# A nanobody against a bacterial DNA methyltransferase

A tryptophan, with its broad aromatic ring, lies among leucines and glutamates at the site studied here on a bacterial methylated-DNA–[protein]-cysteine S-methyltransferase. All structures and effects described below came from computation, and none was measured in an experiment.

Target sequence: MFNIGGCSFPGVSRELPVSENYRKIWEVVRRIPPGKVATYGQVARLAGLGGQARMAGYALHAAPEEIGIPWHRVINARGQISLPRENGQYDLQKTLLEAEGIVFRNETVDLQRYRWRPEQENN

Starting nanobody: QVQLVESGGGLVQPRGSLRLSCAASGFRLAYSLVSWYRQAPGKEREMVSTIVPGVDKKNYSDSVKGRFTISRDNAKNTVYLHMNSLKPEDTAVYYCNAWSRRYNPWGQGTQVTVSS

Predicted structure:
Amino acid sequence: MFNIGGCSFPGVSRELPVSENYRKIWEVVRRIPPGKVATYGQVARLAGLGGQARMAGYALHAAPEEIGIPWHRVINARGQISLPRENGQYDLQKTLLEAEGIVFRNETVDLQRYRWRPEQENN
Amino acid sequence: QVQLVESGGGLVQPRGSLRLSCAASGFRLAYSLVSWYRQAPGKEREMVSTIVPGVDKKNYSDSVKGRFTISRDNAKNTVYLHMNSLKPEDTAVYYCNAWSRRYNPWGQGTQVTVSS
């Protein structure tokens, strides 16, 4: 869960060398194909950081806009967008996913249908 | 600093064509939803066209369908609006807007004037 309005991030520097853990997370996110989603826990596990779903969330929040990763393809384990509805961030993520063919039912994505399965990428 | 700059506006005769450009700096358009809006004097700003990143899904208002085409060049970090078959009612200031994860900037606008 990220809350920009109620919390500062002491000790986090966005312009200095990024931790190797954040880079690993960003490279996993870059691999998620259009029309698929991954959960924060899945991204962390694939980055070699199993059990650290919150780290994946922090890494996505800290990602510089200049690196251009498909941040919108990461959702929570309930199949839901975690971004707040204020400032349109929820709606933006939903719009991007719907444009890729993902269907929401009651604000939820069917993970059995849409979850990225990288172990099955040998087409 | 995050900025959008529109260009390509001008005076054109009816049935003419113009290409507008929206160039971004300080962030990348690769995963931004980019829209063109326009505002004529005394009227509300209205959406003209939208392009969704990745799959390049394009939407147009009914008033411009078939006449306007939106496109994106990620290498130049720029979105275009190709306007054909221009009519006097297309006269307006045209704005681009980008919705990115962190930013939602607007450009300053570029004037398009269609006259006889």
């Amino acid at each position: 869960m990220f809350n920009i309005g109620g919390c500062s991030f002491p000790g986090v520097s966005r312009e200095l060398p990024v931790s190797e853990n954040y880079r690993k997370i960003w490279e996993v996110v870059r691999r998620i194909p259009p029309g698929k989603v991954a959960t924060y826990g899945q991204v962390a596990r694939l980055a070699g950081l199993g059990g650290q779903a919150r780290m994946a969330g922090y890494a996505l929040h800290a990602a510089p806009e200049e690196i251009g990763i498909p941040w919108h393809r990461v959702i929570n384990a309930r199949g839901q967008i975690s971004l707040p509805r204020e400032n349109g961030q929820y709606d933006l993520q939903k719009t991007l996913l719907e444009a890729e063919g993902i269907v929401f039912r009651n604000e939820t994505v069917d993970l059995q249908r849409y979850r990225w399965r990288p172990e099955q990428e040998n087409n | 600093q995050v900025q959008l700059v529109e260009s390509g506006g001008g005076l054109v005769q009816p049935r003419g064509s113009l290409r507008l450009s929206c160039a971004a700096s300080g962030f990348r358009l690769a995963y931004s939803l980019v829209s063109w809006y326009r505002q004529a004097p005394g009227k509300e700003r209205e959406m003209v066209s939208t392009i969704v990143p990745g799959v390049d899904k394009k939407n147009y208002s009914d008033s411009v369908k078939g006449r306007f085409t939106i496109s994106r060049d990620n290498a130049k970090n720029t979105v275009y609006l190709h306007m054909n078959s221009l009519k006097p009612e297309d006269t307006a200031v045209y704005y681009c807007n980008a919705w990115s994860r962190r930013y939602n900037p607007w450009g300053q606008g570029t004037q398009v004037t269609v006259s006889s």

Residues are numbered sequentially along each chain, without an antibody numbering scheme. Every replacement was in the nanobody, and each variant was built on and compared with the current lead, the best design up to that point.

## CDR2 and CDR1

G54D replaced a CDR2 glycine that had no steady contact with the target. The variant ranked higher and became the current lead. Asp54 formed a salt bridge with the target's Arg73, while the neighboring Val55 gained packing on the target's Pro34 and Glu100. These gains probably outweighed repulsion between Asp54 and Glu100.

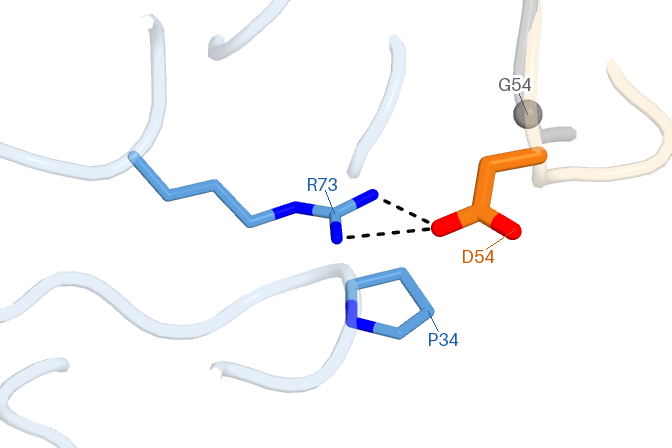
G54D near the target's Pro34 and Arg73, with the old residue in gray, the new in orange and target residues in blue. Each close-up shows one of several predicted models, with close polar atoms joined by dashes; the text goes by what most predictions agree on, which may be fewer bonds.

Y31R exchanged a CDR1 tyrosine that lay against the target's Gly68, Ile69, Pro70 and His72. It was predicted to be tolerated, with no real gain, so Tyr31 stayed. Arginine touched only Gly68, suggesting that the ring's wider contacts contributed little.

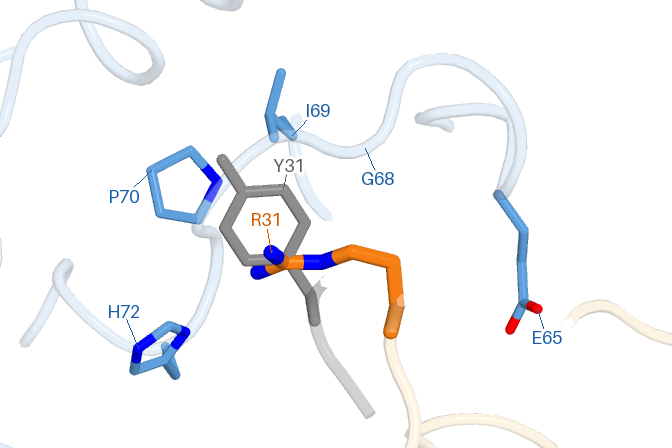
Y31R with the target's Glu65, Gly68, Ile69, Pro70 and His72.

R28I altered a CDR1 arginine that rested on the target's Glu66. This variant ranked higher and took over as lead. Isoleucine also packed on Glu66; elsewhere, the nanobody's Leu33 reached the target's Leu92, and Tyr31 lost its contacts with Ile69, Pro70 and His72. Arginine had formed no salt bridge here, so a compact, less flexible side chain may have supplied the packing at lower cost.

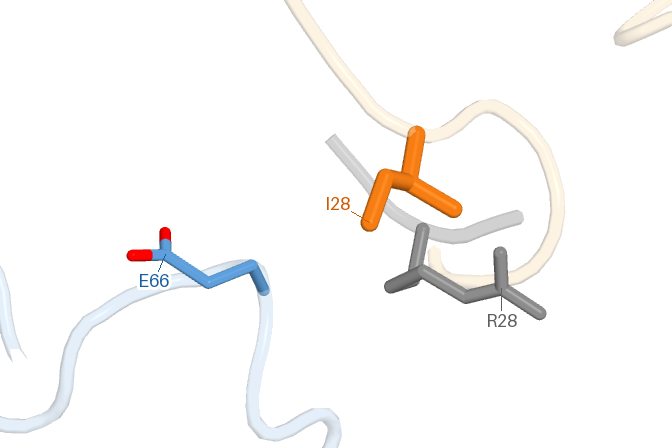
R28I beside the target's Glu66.

## Across the three loops

I28M, L33A, V52D and S100E came together. The original residues packed on the target's Glu66, Leu92 and Ala99, respectively, except for Ser100 in CDR3, which hydrogen-bonded to its Glu65. The set was predicted to be severely damaging and was dropped. No reliable pose emerged. Shrinking a nonpolar contact and adding acids near an acidic surface were plausible but inseparable causes.

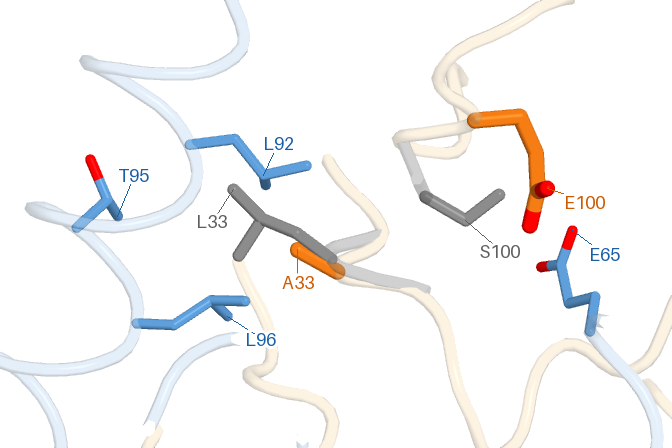
S100E and L33A, overlaid on the lead's pose, with the target's Glu65, Leu92, Thr95 and Leu96.

S32Y enlarged a CDR1 serine with no lasting target contact. The variant ranked lower and was set aside. Tyrosine did hydrogen-bond to the target's Glu65, so the contacts did not explain the decline.

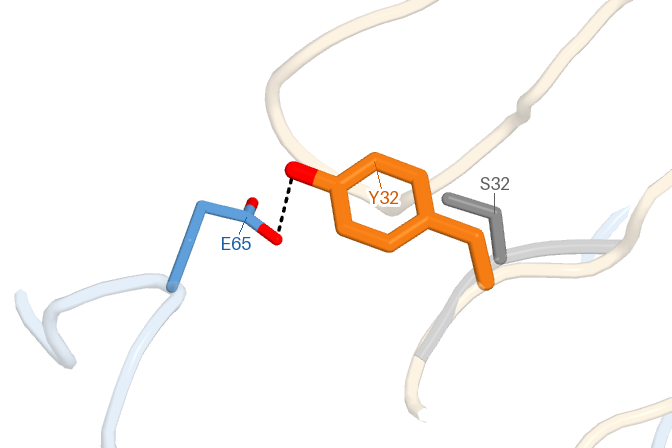
S32Y and the target's Glu65.

The next variant combined I28V, Y31D, R101N and R102Y. In CDR1, Ile28 touched the target's Glu66, and Tyr31 its Glu66 and Gly68. In CDR3, Arg101 packed on the target's Trp71 and made a backbone hydrogen bond to Gln89, while Arg102 bonded to the backbone of His61, Ala62 and Ala63. The combination ranked far lower and was discarded. Its pose was too uncertain to interpret, though losing both arginines may have unmoored CDR3.

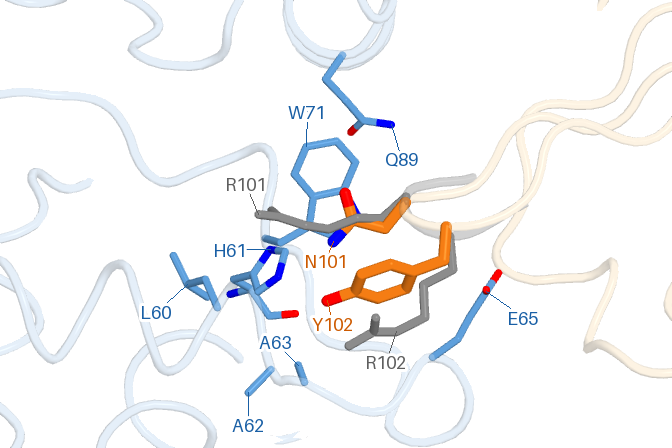
R101N and R102Y, overlaid on the lead's pose, with the target's Leu60, His61, Ala62, Ala63, Glu65, Trp71 and Gln89.

Y31W, D54S, R101E and Y103K involved all three loops. On the target, Tyr31 met Glu66 and Gly68, Asp54 paired with Arg73, Arg101 engaged Trp71 and Gln89, and Tyr103 lay against Glu65. Heavy damage was predicted, and the lead stood. The variant could not be placed with confidence. Giving up the salt bridge and putting an acid where Arg101 had met the tryptophan could both have contributed.

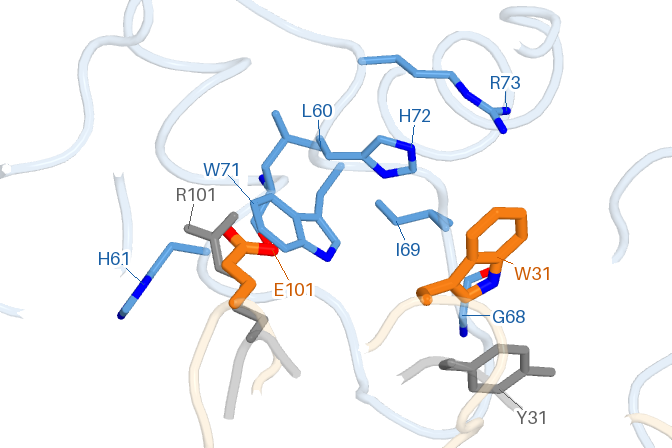
R101E and Y31W with the target's Leu60, His61, Gly68, Ile69, Trp71, His72 and Arg73.

Another variant carried S32G, K57P, S100F and R102Y. Ser32 had no steady partner, Lys57 in CDR2 touched the target's Ala99, Ser100 bonded to its Glu65, and Arg102 held its backbone from His61 to Ala63. It ranked far below the lead and was not kept. Gly32 grazed the target's Leu96, Pro57 retained Ala99, Phe100 packed on Glu65, and Tyr102 packed against and bonded to His61 alone. Lost hydrogen bonds in CDR3 were a likely cost, although no replacement was isolated.

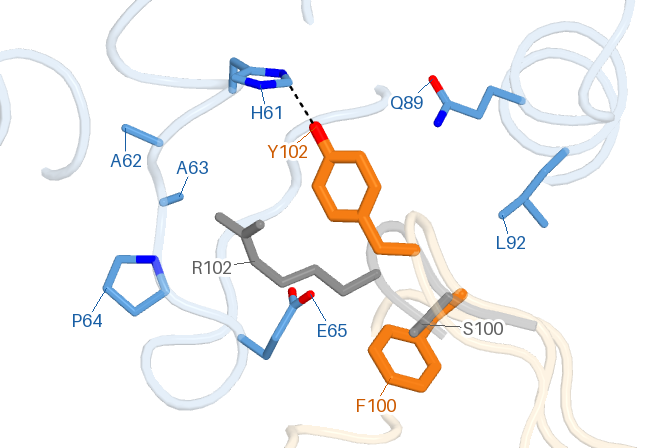
R102Y and S100F with the target's His61 through Glu65, Gln89 and Leu92.

## The far end of CDR2

K57R preserved the charge of the lysine resting on the target's Ala99. It was predicted to be damaging, so lysine remained. Arginine kept the packing and added a hydrogen bond to the Ala99 backbone, leaving no evident reason for the loss.

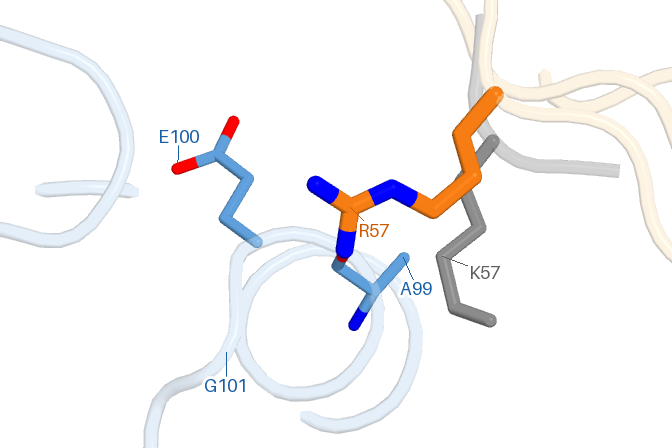
K57R near the target's Ala99, Glu100 and Gly101.

D56G removed an aspartate side chain that had no steady partner on the target. The replacement was predicted to be advantageous and was carried forward. Glycine made no steady contact either, so the benefit was presumably indirect, perhaps an easier turn in the loop or less negative charge facing an acidic site.

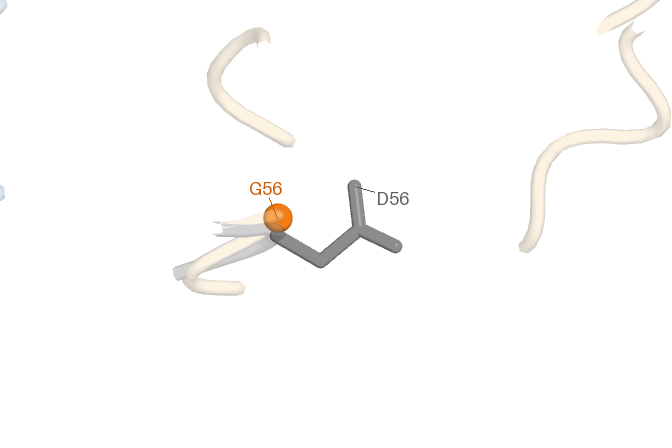
D56G, with no target residue close enough to be drawn.

## CDR3 and its neighbors

L33T, P53A, W99Y and S100T were introduced together. On the target, Leu33 packed on Leu92, Pro53 on Leu96, and Trp99 on Gly88, Asp91 and Leu92; Ser100 now only brushed Glu65, Gln89 and Leu92. The variant ranked much lower and was abandoned. Thr33 and Ala53 made only glancing contacts, and Tyr99 kept just Leu92. Thinner packing on the target's leucines probably outweighed new contacts, including a hydrogen bond from Thr100 to Glu65.

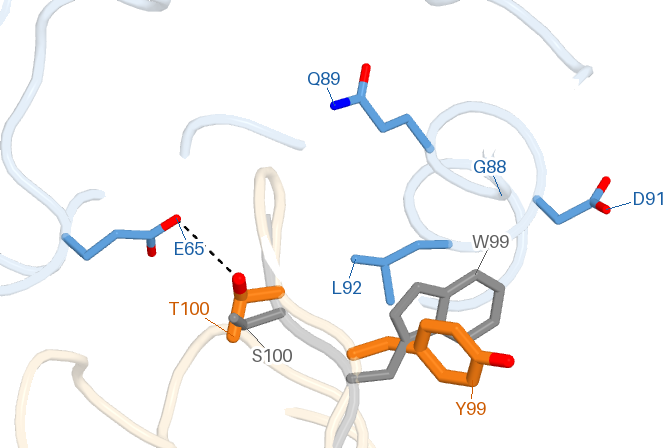
W99Y and S100T with the target's Glu65, Gly88, Gln89, Asp91 and Leu92.

I28L swapped the isoleucine on the target's Glu66 for its isomer. The result ranked lower, and Ile28 was retained. Leucine made no steady contact, although the nanobody's Arg102 gained contacts with the target's Glu65. Shape seemed to matter beyond hydrophobicity, since isoleucine branches closer to the backbone.

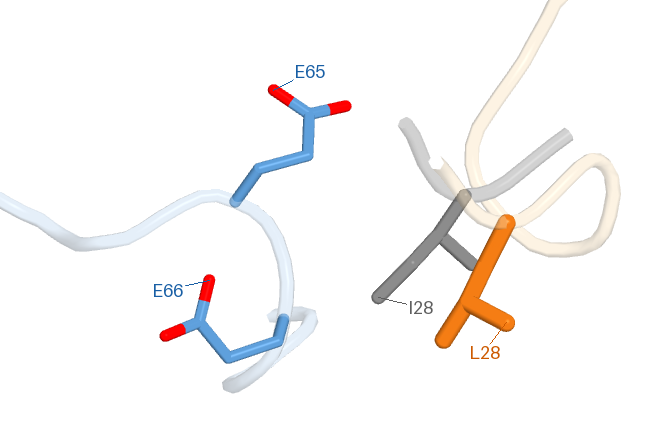
I28L near the target's Glu65 and Glu66.

I28V, K57R, W99Y and S100R changed the residues on the target's Glu66, on its Ala99, along its Gly88, Asp91 and Leu92, and loosely beside its Glu65, respectively. This set was predicted to be strongly damaging and went no further. It yielded no dependable pose. K57R had already ranked lower alone, but the shares of the others were unknown.

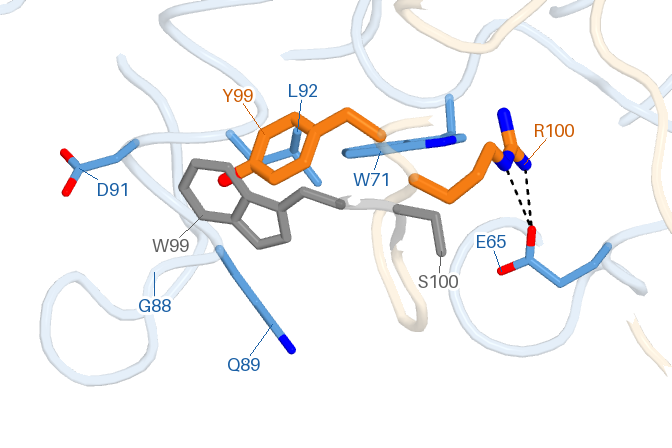
W99Y and S100R with the target's Glu65, Trp71, Gly88, Gln89, Asp91 and Leu92.

V55I, W99R, S100G and R101L formed the next set. On the target, Val55 touched Pro34 and Glu100, Trp99 covered Gly88, Asp91 and Leu92, and Ser100 made only faint contacts. Arg101 packed on Trp71 and hydrogen-bonded to Gln89 and the backbone of Leu60 and Ala63. The variant ranked higher and became the current lead.

Ile55 kept valine's partners, Arg99 bonded to the Gly88 backbone while packing on Leu92, and Gly100 skimmed Trp71 and Leu92. Leu101 nestled among the target's His61, Trp71, Leu83 and Gln89, preserving the backbone bond to Gln89. The nanobody's Arg102 also gained a salt bridge with Glu65, and Phe27 and Tyr31 added packing. Leucine plausibly suited the partly nonpolar pocket, with glycine giving the loop freedom, but the credit belonged to the whole set.

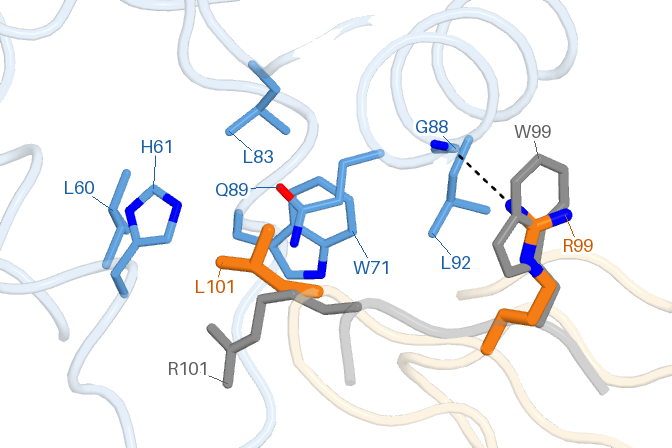
R101L and W99R with the target's Leu60, His61, Trp71, Leu83, Gly88, Gln89 and Leu92.

## The aromatic residues of CDR1

Y31N replaced the tyrosine, which now lay on the target's Gly68, Ile69 and Pro70. The variant ranked about level with the lead and was not adopted. Asn31 bonded to the target's Glu65 backbone, and the nanobody's Val52 and Tyr103 gained contacts, but Leu101 lost Leu83 and Arg102 lost its salt bridge. The gains and losses may have cancelled.

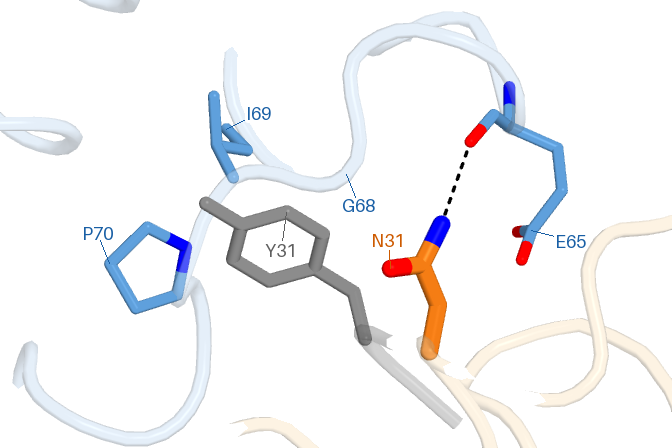
Y31N with the target's Glu65, Gly68, Ile69 and Pro70.

F27D put an acid in place of the phenylalanine packed on the target's Glu65. It was predicted to be highly damaging, and Phe27 stayed. The nanobody adopted a different pose, with Asp27 packing on and hydrogen-bonding to the target's Tyr58. Loss of the ring and repulsion from Glu65 probably disfavored the original arrangement.

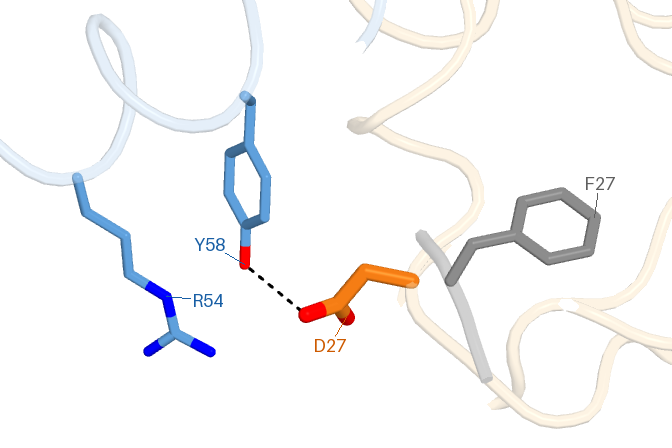
F27D, with the lead overlaid on the variant's pose, near the target's Arg54 and Tyr58.

## The whole interface

The best design carried R28I, G54D, V55I, D56G, W99R, S100G and R101L. It ranked far higher than the starting nanobody, and its interface was predicted with confidence.

Final nanobody: QVQLVESGGGLVQPRGSLRLSCAASGFILAYSLVSWYRQAPGKEREMVSTIVPDIGKKNYSDSVKGRFTISRDNAKNTVYLHMNSLKPEDTAVYYCNARGLRYNPWGQGTQVTVSS

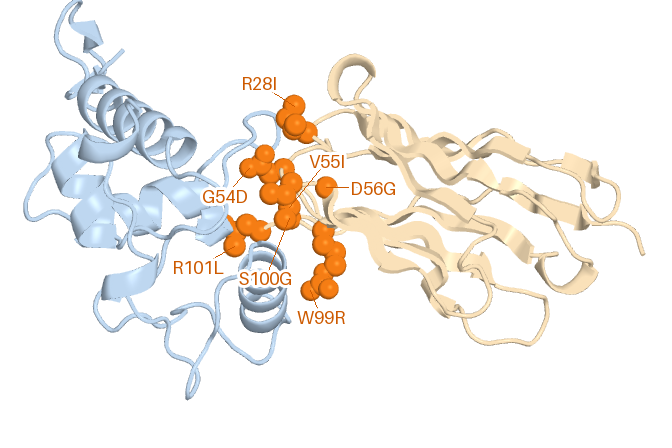
The final complex, with the target in pale blue, the nanobody in pale orange and side chains that differ from the start as orange spheres.

In CDR1, the predictions favored phenylalanine at position 27 against the target's Glu65 and isoleucine at 28 against its Glu66, while 31 accepted varied side chains. In CDR2, they favored aspartate at 54 to meet the target's Arg73, glycine at 56 and lysine at 57.

Support elsewhere came only from grouped replacements. It pointed to nonpolar residues at 33, 52, 53 and 55 against the target's Leu92, Ala99, Leu96 and Pro34. In CDR3, it favored Arg99 by the target's Gly88, a glycine at 100, Leu101 against its Trp71, and Arg102 linking its His61 and Ala63 backbone with Glu65.

The predictions argued against an acid at 27, leucine at 28, tyrosine at 32 and arginine at 57, and more tentatively against thinning the packing on the target's leucines or giving up Arg102. An added hydrogen bond was not, by itself, enough to raise a design's rank.